A glycine in a loop just past the end of a helix marks this site, leaving the target's backbone open to approach beside a stretch rich in aspartate and glutamate. The target is N-(5'-phosphoribosyl)anthranilate isomerase from Alphaproteobacteria, an enzyme of tryptophan biosynthesis, and the binder is a 74-residue miniprotein.

Target sequence: MSVSVKICGITKPEHANLAAYYGARWLGFVFFDKSPRNLTLQDAAAMRRQLPSSTERVGLFVNASHDFIEDACDALDLDWVQLHGDEYPNEALILKNRLGVSIIKAIGVSTAEDIDQADMFAPHVDAILFDAKPPKGSDRPGGNAHSFPWNLLSGRDLPYPWLLAGGLTPENVRQAVQESGAHAVDVSSGVEDGPGRKSGDKIEAFLRAAKAVR

Starting binder: RPITPEFARAIEAFYRGELAPREMARLLRENADVDFSQTEQGRAIQADPPDPREAGRARRLRKRLQRAVREARA

The predicted pose of the binder on its target:
């Protein structure tokens, strides 16, 4: 059983190509101006031709207008749109029809009941991403380096594709996969040396650790 | 053979995002004798429209369909 890996918060082509070399399935690009990982449309367009062709490109948005999402899709040739805010379920279907993309909906998890909220989104999206809820007072829904009890997902026979996220690192991803039963994982801050500064060594270590799980 | 009206409707729903890729993969397996590239629906997404935004959408739909085809073969 091979775990699929998403490396999120890419801002430089060198890190995208390194992640692809070590077998990442998805590369994430953040389009949210309050994030230290924010990518402007101009920077996205400038980097587009340097990105690997072997990976799927995911744009991350928080309550963004559909016109802006479309502009980002065109700038970076996105394959996926990740909705990480308070978006409604039918918004995902509207975007899929308008843009021809696949959709990830992020669900903030603190308790087992939070996982059940994915049921209203699942018919309208292509995957669910379970992320830790932000700390009180944060203005960012993700990227806060927190986790939730992974065994909340254990033994759930979820009828849709999903990714485990929230506080994952090269050191904890094996245990996180084992405790949750995840077939796919997402990492951002756990492979950085500081907010928005990816580490090539940590990207390699994360991908090796995640793909070693049986 | 001509595709069934049911299969044609499913392809259209998939292009609208109303059909999950897993269900599209199942229908592709059930209709494996059909050369999709020679159907009206398969030909409709082969060329980019002149409008750049519509061309971007068509390209992304082709990628989504290619993923469903790969999933059907697994």
């Amino acid at each position: 059983m091979s775990v699929s890996v998403k490396i999120c918060g890419i801002t430089k082509p060198e890190h995208a190509n390194l992640a692809a070399y070590y077998g990442a399935r998805w590369l994430g690009f953040v389009f949210f101006d309050k994030s230290p990982r924010n990518l402007t449309l101009q920077d996205a367009a400038a980097m587009r031709r340097q990105l690997p062709s072997s990976t799927e490109r995911v744009g991350l948005f928080v309550n963004a207008s559909h016109d802006f999402i479309e502009d980002a899709c065109d700038a970076l040739d996105l394959d996926w749109v990740q909705l990480h805010g308070d978006e409604y379920p039918n918004e995902a279907l509207i975007l899929k029809n308008r843009l021809g993309v696949s959709i990830i909906k992020a669900i903030g998890v603190s308790t087992a009941e939070d996982i059940d909220q994915a049921d209203m989104f699942a018919p309208h999206v292509d995957a669910i991403l379970f992320d830790a809820k932000p700390p009180k007072g944060s203005d960012r829904p993700g990227g806060n380096a927190h986790s939730f009890p992974w065994n909340l997902l254990s033994g759930r026979d979820l009828p849709y594709p999903w990714l485990l996220a929230g506080g994952l690192t090269p050191e904890n991803v094996r245990q996180a996969v084992q405790e949750s039963g995840a077939h796919a994982v997402d990492v951002s801050s756990g492979v950085e040396d500081g907010p928005g500064r990816k580490s090539g060594d940590k990207i390699e270590a994360f991908l090796r650790a995640a793909k070693a799980v049986r | 053979r001509p595709i069934t009206p049911e299969f044609a409707r499913a392809i259209e729903a998939f292009y609208r995002g109303e059909l999950a890729p897993r269900e599209m993969a199942r229908l592709l397996r059930e209709n494996a004798d059909v050369d999709f590239s020679q159907t009206e629906q398969g030909r409709a997404i082969q060329a980019d429209p002149p409008d750049p935004r519509e061309a971007g959408r068509a390209r992304r739909l082709r990628k989504r369909l290619q993923r469903a085809v790969r999933e059907a073969r697994a």

Every structure and outcome here is computed, and no affinity has been measured.

The glycine is the target's G100, and the starting binder lays its third helix across it. Along that helix, R53, R59, R60, K63 and R67 pair with target carboxylates, while R57, L61 and R64 rest against the target's segment from N97 to V101. Each mutant is made from the best design so far, the incumbent, and compared with it.

E23V, Q38L and R53K: predicted binding deteriorates versus the incumbent. Of these binder positions only R53 has steady contacts to begin with, lying against the target's E70 and forming salt bridges with E70 and D71. Lysine keeps the charge but offers fewer hydrogen-bonding directions than arginine. The mutant cannot be placed reliably on the target, however, and the loss cannot be assigned to any one edit.

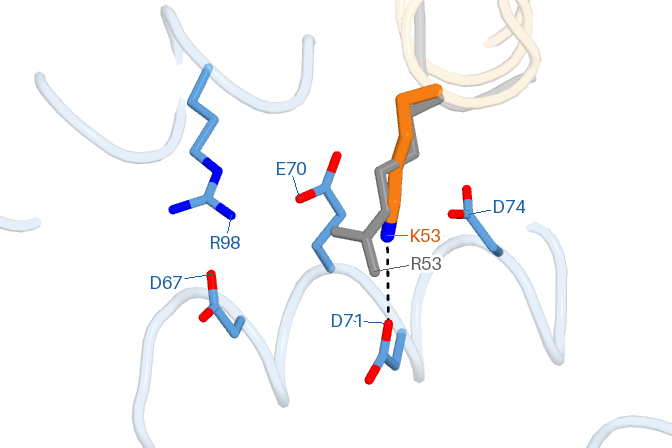
R53K near the target's D67, E70, D71, D74 and R98, with the old side chain gray, the new one orange and target residues blue. Dashes in these pictures mark polar contacts in a single prediction; the discussion ignores those that don't recur across predictions.

With Q41E, R53K and R73M in place, the binder is predicted to underperform the incumbent. Its loop residue Q41 and its R73, at the end of the third helix, make no lasting target contact, and again no dependable pose emerges. R53K is common to both mutants so far, but the other edits here also make the binder less positive, which could matter against an acidic surface.

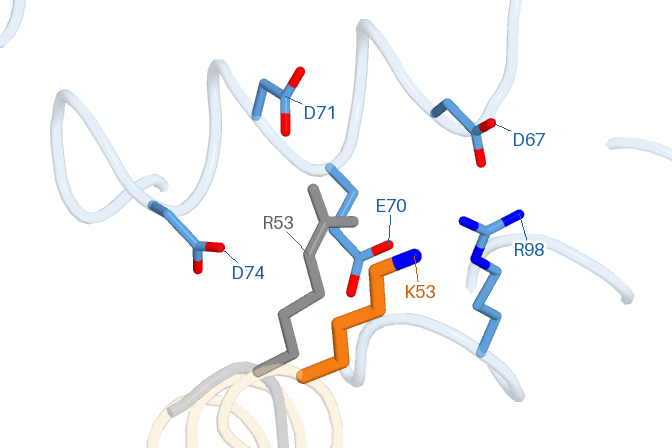
R53K beside the target's D67, E70, D71, D74 and R98.

The Q38L mutant, set against the incumbent, is modelled as a roughly equivalent binder. Position 38 lies in the binder's first strand, and neither glutamine nor leucine holds on to the target from there. The added hydrophobic surface apparently has nothing to cover in this pose, and the starting design stays.

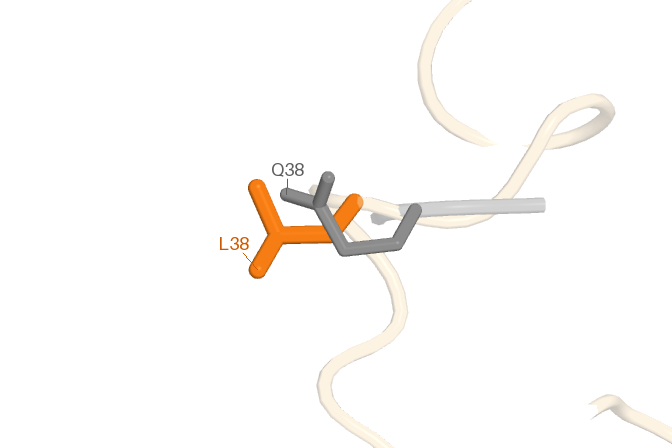
Q38L, with no target residue near enough to draw.

The R57E mutant's predicted affinity is far lower than the incumbent's. The binder's R57 lies along the target's R98 and L99 and hydrogen-bonds to the backbone of N97 and R98, where a helix ends. Carbonyls at a helix end welcome a positive donor. Glutamate can donate nothing to them and brings negative charge close to an acidic patch, which probably explains why no convincing pose remains.

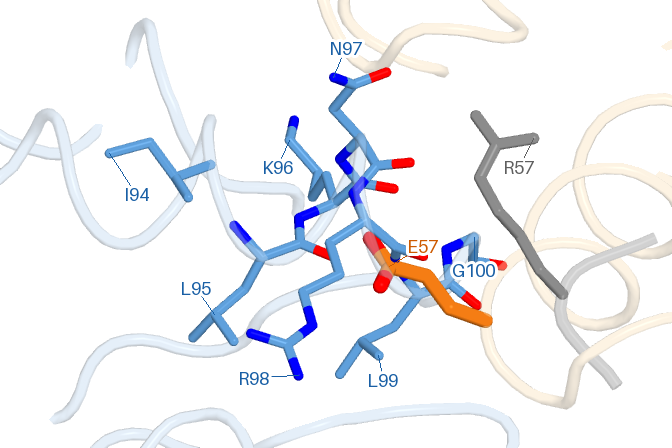
R57E laid onto the earlier design's pose, with the target's I94 through G100.

R16Y, G56R and R60M: computed binding falls far below the incumbent's, and the pose becomes uncertain. Beforehand, the binder's R16 rests on the target's N97, and its G56 only grazes D74. R60 does much more, covering the target's C73 and G100, pairing with D74 and hydrogen-bonding to the L99 backbone. Methionine could supply the packing but neither polar interaction, so it is a natural suspect, though an arginine replacing glycine might also crowd the interface.

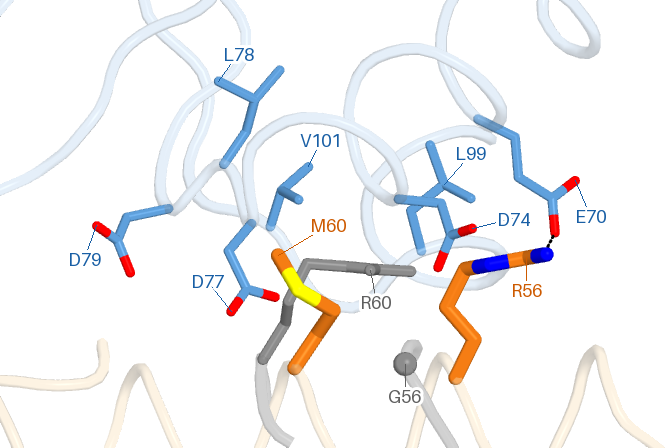
R60M and G56R among the target's E70, D74, D77, L78, D79, L99 and V101.

With R9E, Q38L and A44V in place, the binder is predicted to outperform the incumbent by a wide margin, and all three edits carry forward. L38 now sits against the target's N97. Nearby, the binder's E40 settles onto I94 and makes a backbone hydrogen bond with N97, while R53 extends to the target's D67. In exchange, the binder's E18 leaves L93, and R57 gives up L99 and its bond to the N97 backbone.

Neither E9, in the first helix, nor V44, in the second strand, has a steady target contact. Since Q38L alone changed little, one or both probably help to position the region around L38. Valine's preference for strands would fit that idea, but neither edit is tested alone.

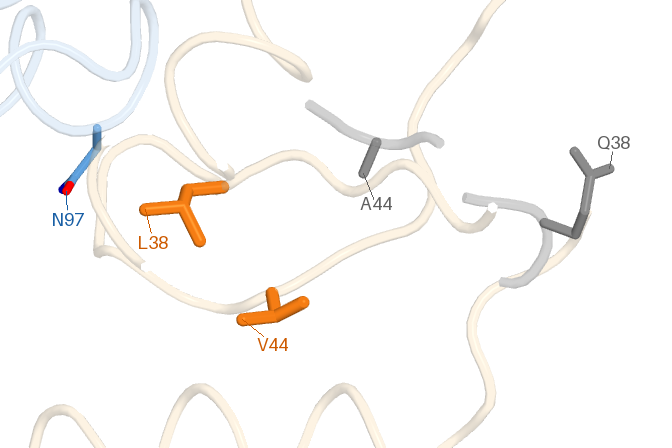
Q38L and A44V near the target's N97, with the old binder laid onto the new pose.

The I11V mutant, set against this new incumbent, is modelled as a weaker binder. Neither side chain engages the target from this position in the binder's first helix, yet the salt bridge between R53 and the target's D67 disappears. Removing a methyl group may loosen the binder's own packing, though the contacts do not establish a cause.

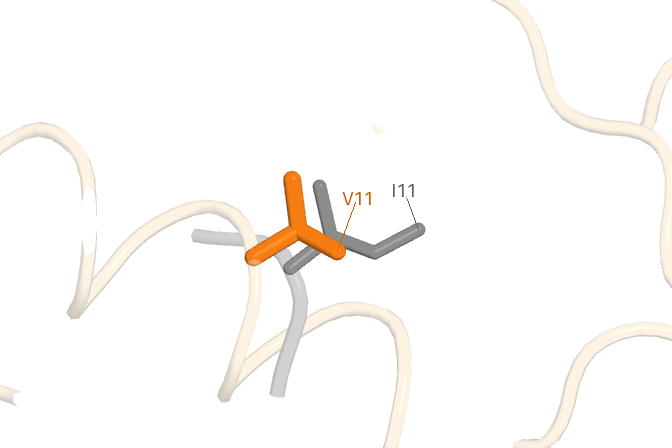
I11V, with no target residue close enough to show.

For I3L, R53K and R73M together, expected affinity is about the same as the incumbent's. Binder positions 3 and 73 stay clear of the target. K53 still lies against the target's E70 and pairs with D71, trading the arginine's salt bridges to D67 and E70 for one to D74. A cluster of carboxylates evidently offers alternative partners, so lysine is tolerable in this background, and the earlier losses cannot simply be blamed on it. These edits are not kept.

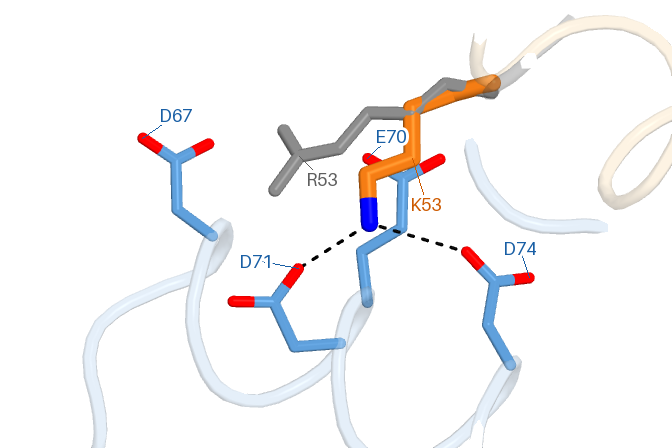
R53K with the target's D67, E70, D71 and D74.

Q41E: predicted binding deteriorates sharply versus the incumbent. The binder's Q41 only brushes the target's N97, and the glutamate loses even that. The larger changes lie elsewhere: L38 comes off N97, E40 comes off I94, R53 swaps D67 for D74, and R57 returns to the backbone of N97 and R98. The interface thus drifts toward its starting arrangement, perhaps because a new charge next to E40 unsettles the loop in this background.

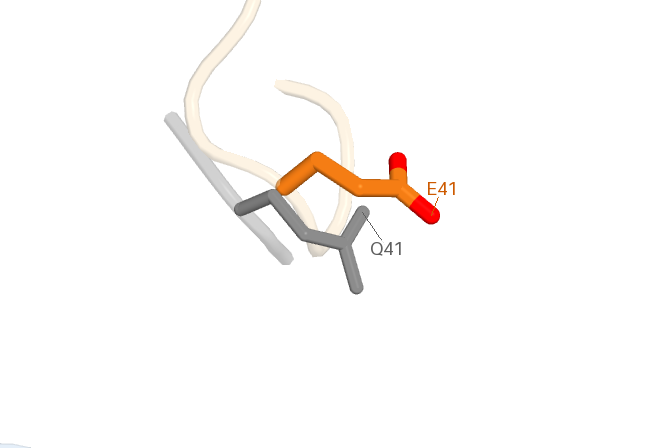
Q41E with the old binder laid onto the new pose and no target residue within drawing range.

With P2R in place, the binder is predicted to roughly match the incumbent. This position near the binder's amino terminus has no steady target contact as either proline or arginine. Extra positive charge seems to bring little when it has no partner, and the edit is left behind.

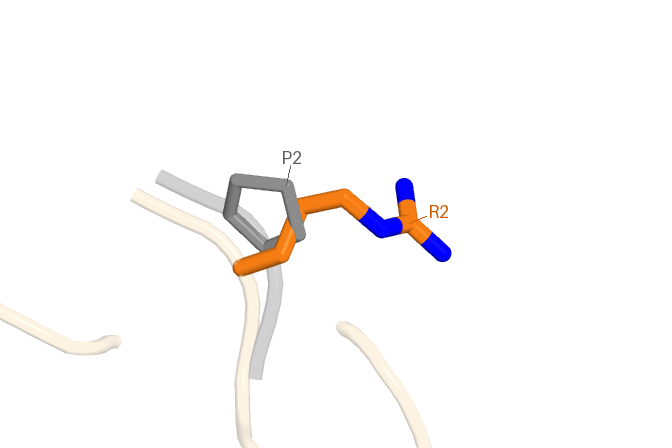
P2R, with no target residue nearby to draw.

The mutant carrying R57N, L61K and R67K is modelled as a much weaker binder than the incumbent, with no trustworthy pose. All three are interface positions on the binder's third helix. In the incumbent, R57 pairs with the target's E70, L61 covers G100, and R67 pairs with E56 and D79 while hydrogen-bonding to S102. Asparagine is short and neutral, lysine at 61 puts a charge where leucine lay on backbone, and lysine at 67 may struggle to span the same partners. Any of these could contribute.

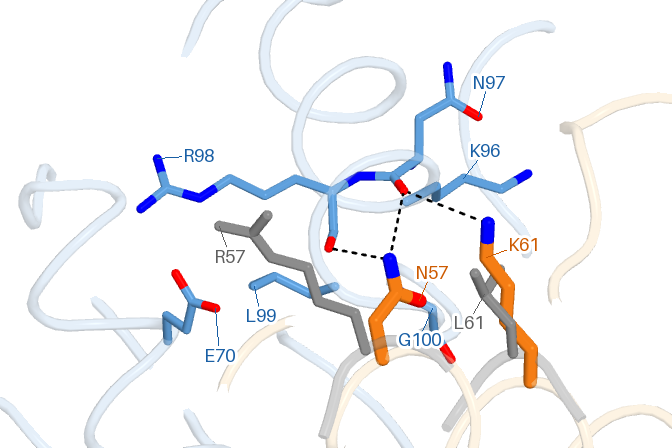
R57N and L61K facing the target's E70 and K96 through G100.

The R64Q mutant's computed affinity is far lower than the incumbent's. The binder's R64 lies across the target's K96, G100 and V101 and hydrogen-bonds to the backbone of K96 and V101. Glutamine still bonds to V101 and picks up the G100 backbone, but no longer reaches K96. R57 moves back to N97 and L99, the binder's R67 comes close to the target's like-charged R25, and L38 and E40 lose their hold on N97 and I94. Arginine's reach probably helps fix the orientation that lets both parts of the binder touch at once.

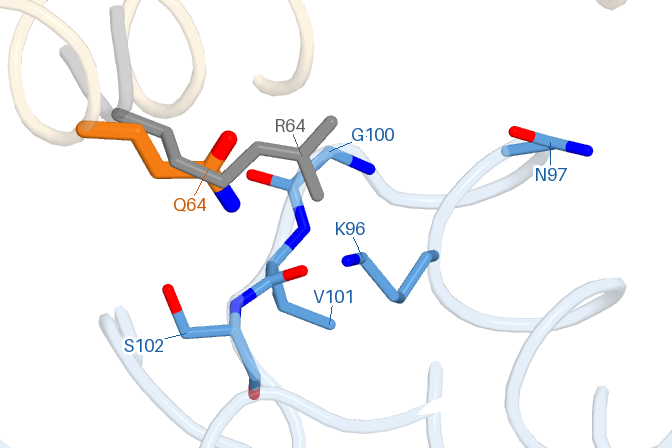
R64Q with the target's K96, N97, G100, V101 and S102.

Y15L: predicted binding improves over the incumbent, and the edit carries forward. Neither residue makes steady contact with the target from this spot in the binder's first helix, so the contacts do not explain the gain. Leucine favors helices and may sit better within the fold, but that is only an inference.

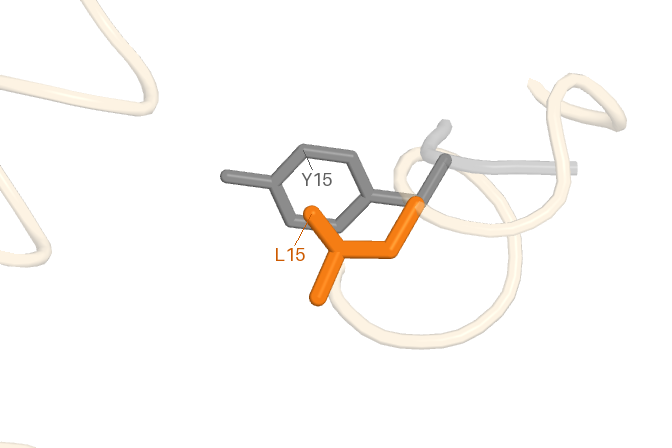
Y15L, with no target residue close enough to be drawn.

With Q41E in place, now alongside L15, the binder is predicted to perform about as well as the incumbent. Glutamate skims the target's N97 just as glutamine does, and the edit is not kept. The same substitution was very costly alongside Y15, so it cannot be inherently incompatible with this surface. Its effect appears to depend on the rest of the binder.

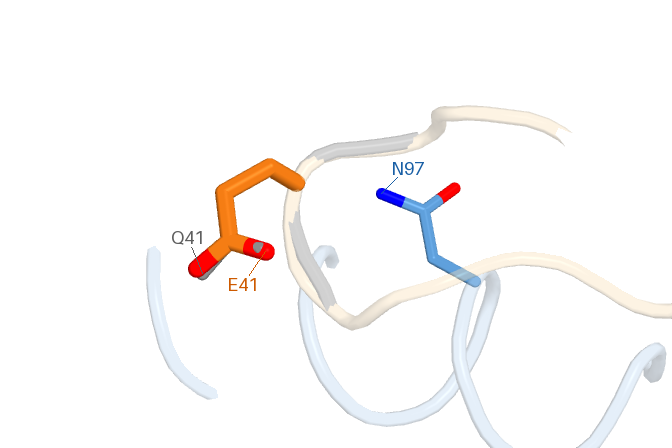
Q41E beside the target's N97.

The mutant combining P2R, L38Q and P50D, set against the incumbent, is expected to bind far more weakly, and its placement is unreliable. L38Q removes the leucine that rests on the target's N97, while P50D replaces a loop proline having no steady contact with a more flexible, acidic residue. P2R was harmless in an earlier background, which points toward the other two edits without separating them.

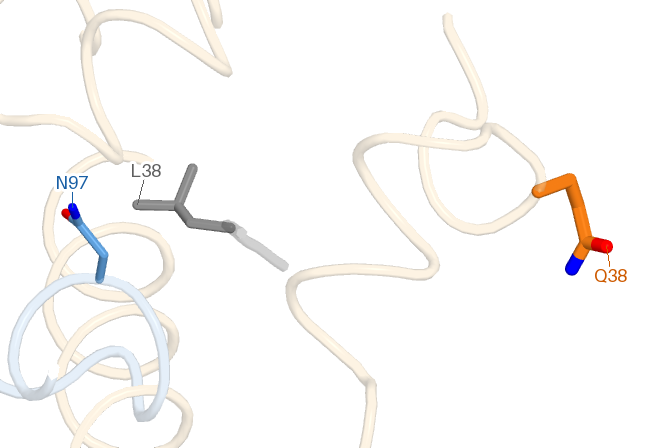
L38Q laid onto the earlier design's pose, near the target's N97.

The R53F mutant's predicted affinity is far lower than the incumbent's, and no credible pose is found. The binder's R53 forms salt bridges with the target's D67, E70 and D71, despite having R98 close by. Phenylalanine offers these carboxylates bulk without charge or hydrogen bonds. Since lysine can be tolerated here, positive charge is probably the essential property.

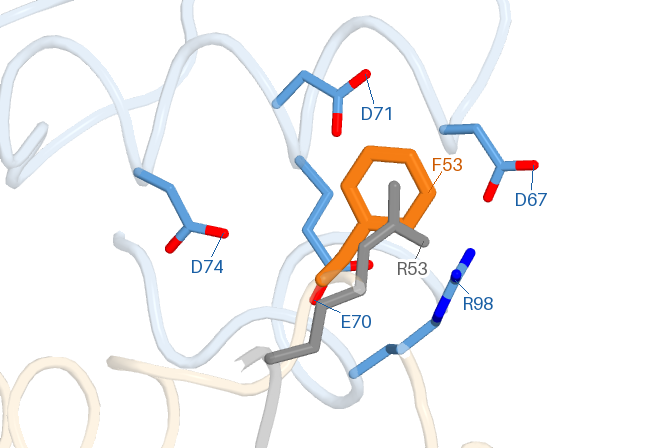
R53F laid onto the earlier design's pose, with the target's D67, E70, D71, D74 and R98.

The best design overall carries R9E, Y15L, Q38L and A44V. It is predicted to bind far better than the start, with a confidently modelled interface.

Final binder: RPITPEFAEAIEAFLRGELAPREMARLLRENADVDFSLTEQGRVIQADPPDPREAGRARRLRKRLQRAVREARA

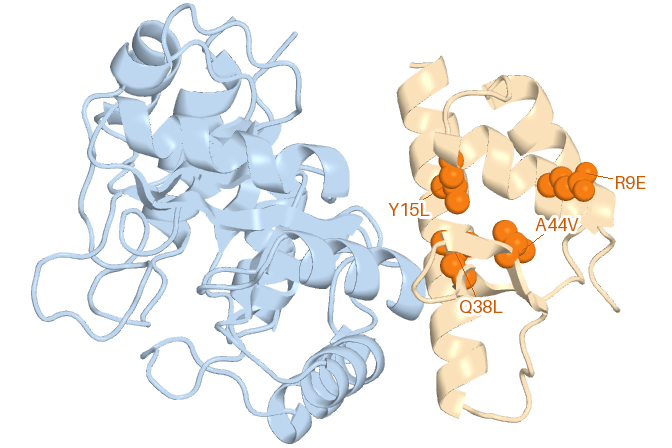
The whole final complex, with the target pale blue, the binder pale orange and side chains that differ from the start as orange spheres.

For this target, the predictions favor a helix presenting long, positive side chains to the acidic surface. Binder position 53 wants arginine, or possibly lysine, for the carboxylates around the target's E70 and D71. Arginine is favored at 57, beside E70 and R98, and at 64, where it reaches the backbone of K96 and V101. The best design also keeps R60 against the target's E70, D74 and L99, L61 over G100, and R67 against E56, D79 and S102, though these are only changed in combination. Its R59 and K63 pair with the target's D77, and its E71 with R25, all untested by edits.

The predictions also favor a second foothold, with the binder's L38 and E40 against the target's N97 and I94, apparently supported by residues away from the interface. They argue against phenylalanine at binder position 53, glutamate at 57 and glutamine at 64, and for caution in trimming I11 or adding charge at 41, where the result depends on the surrounding sequence.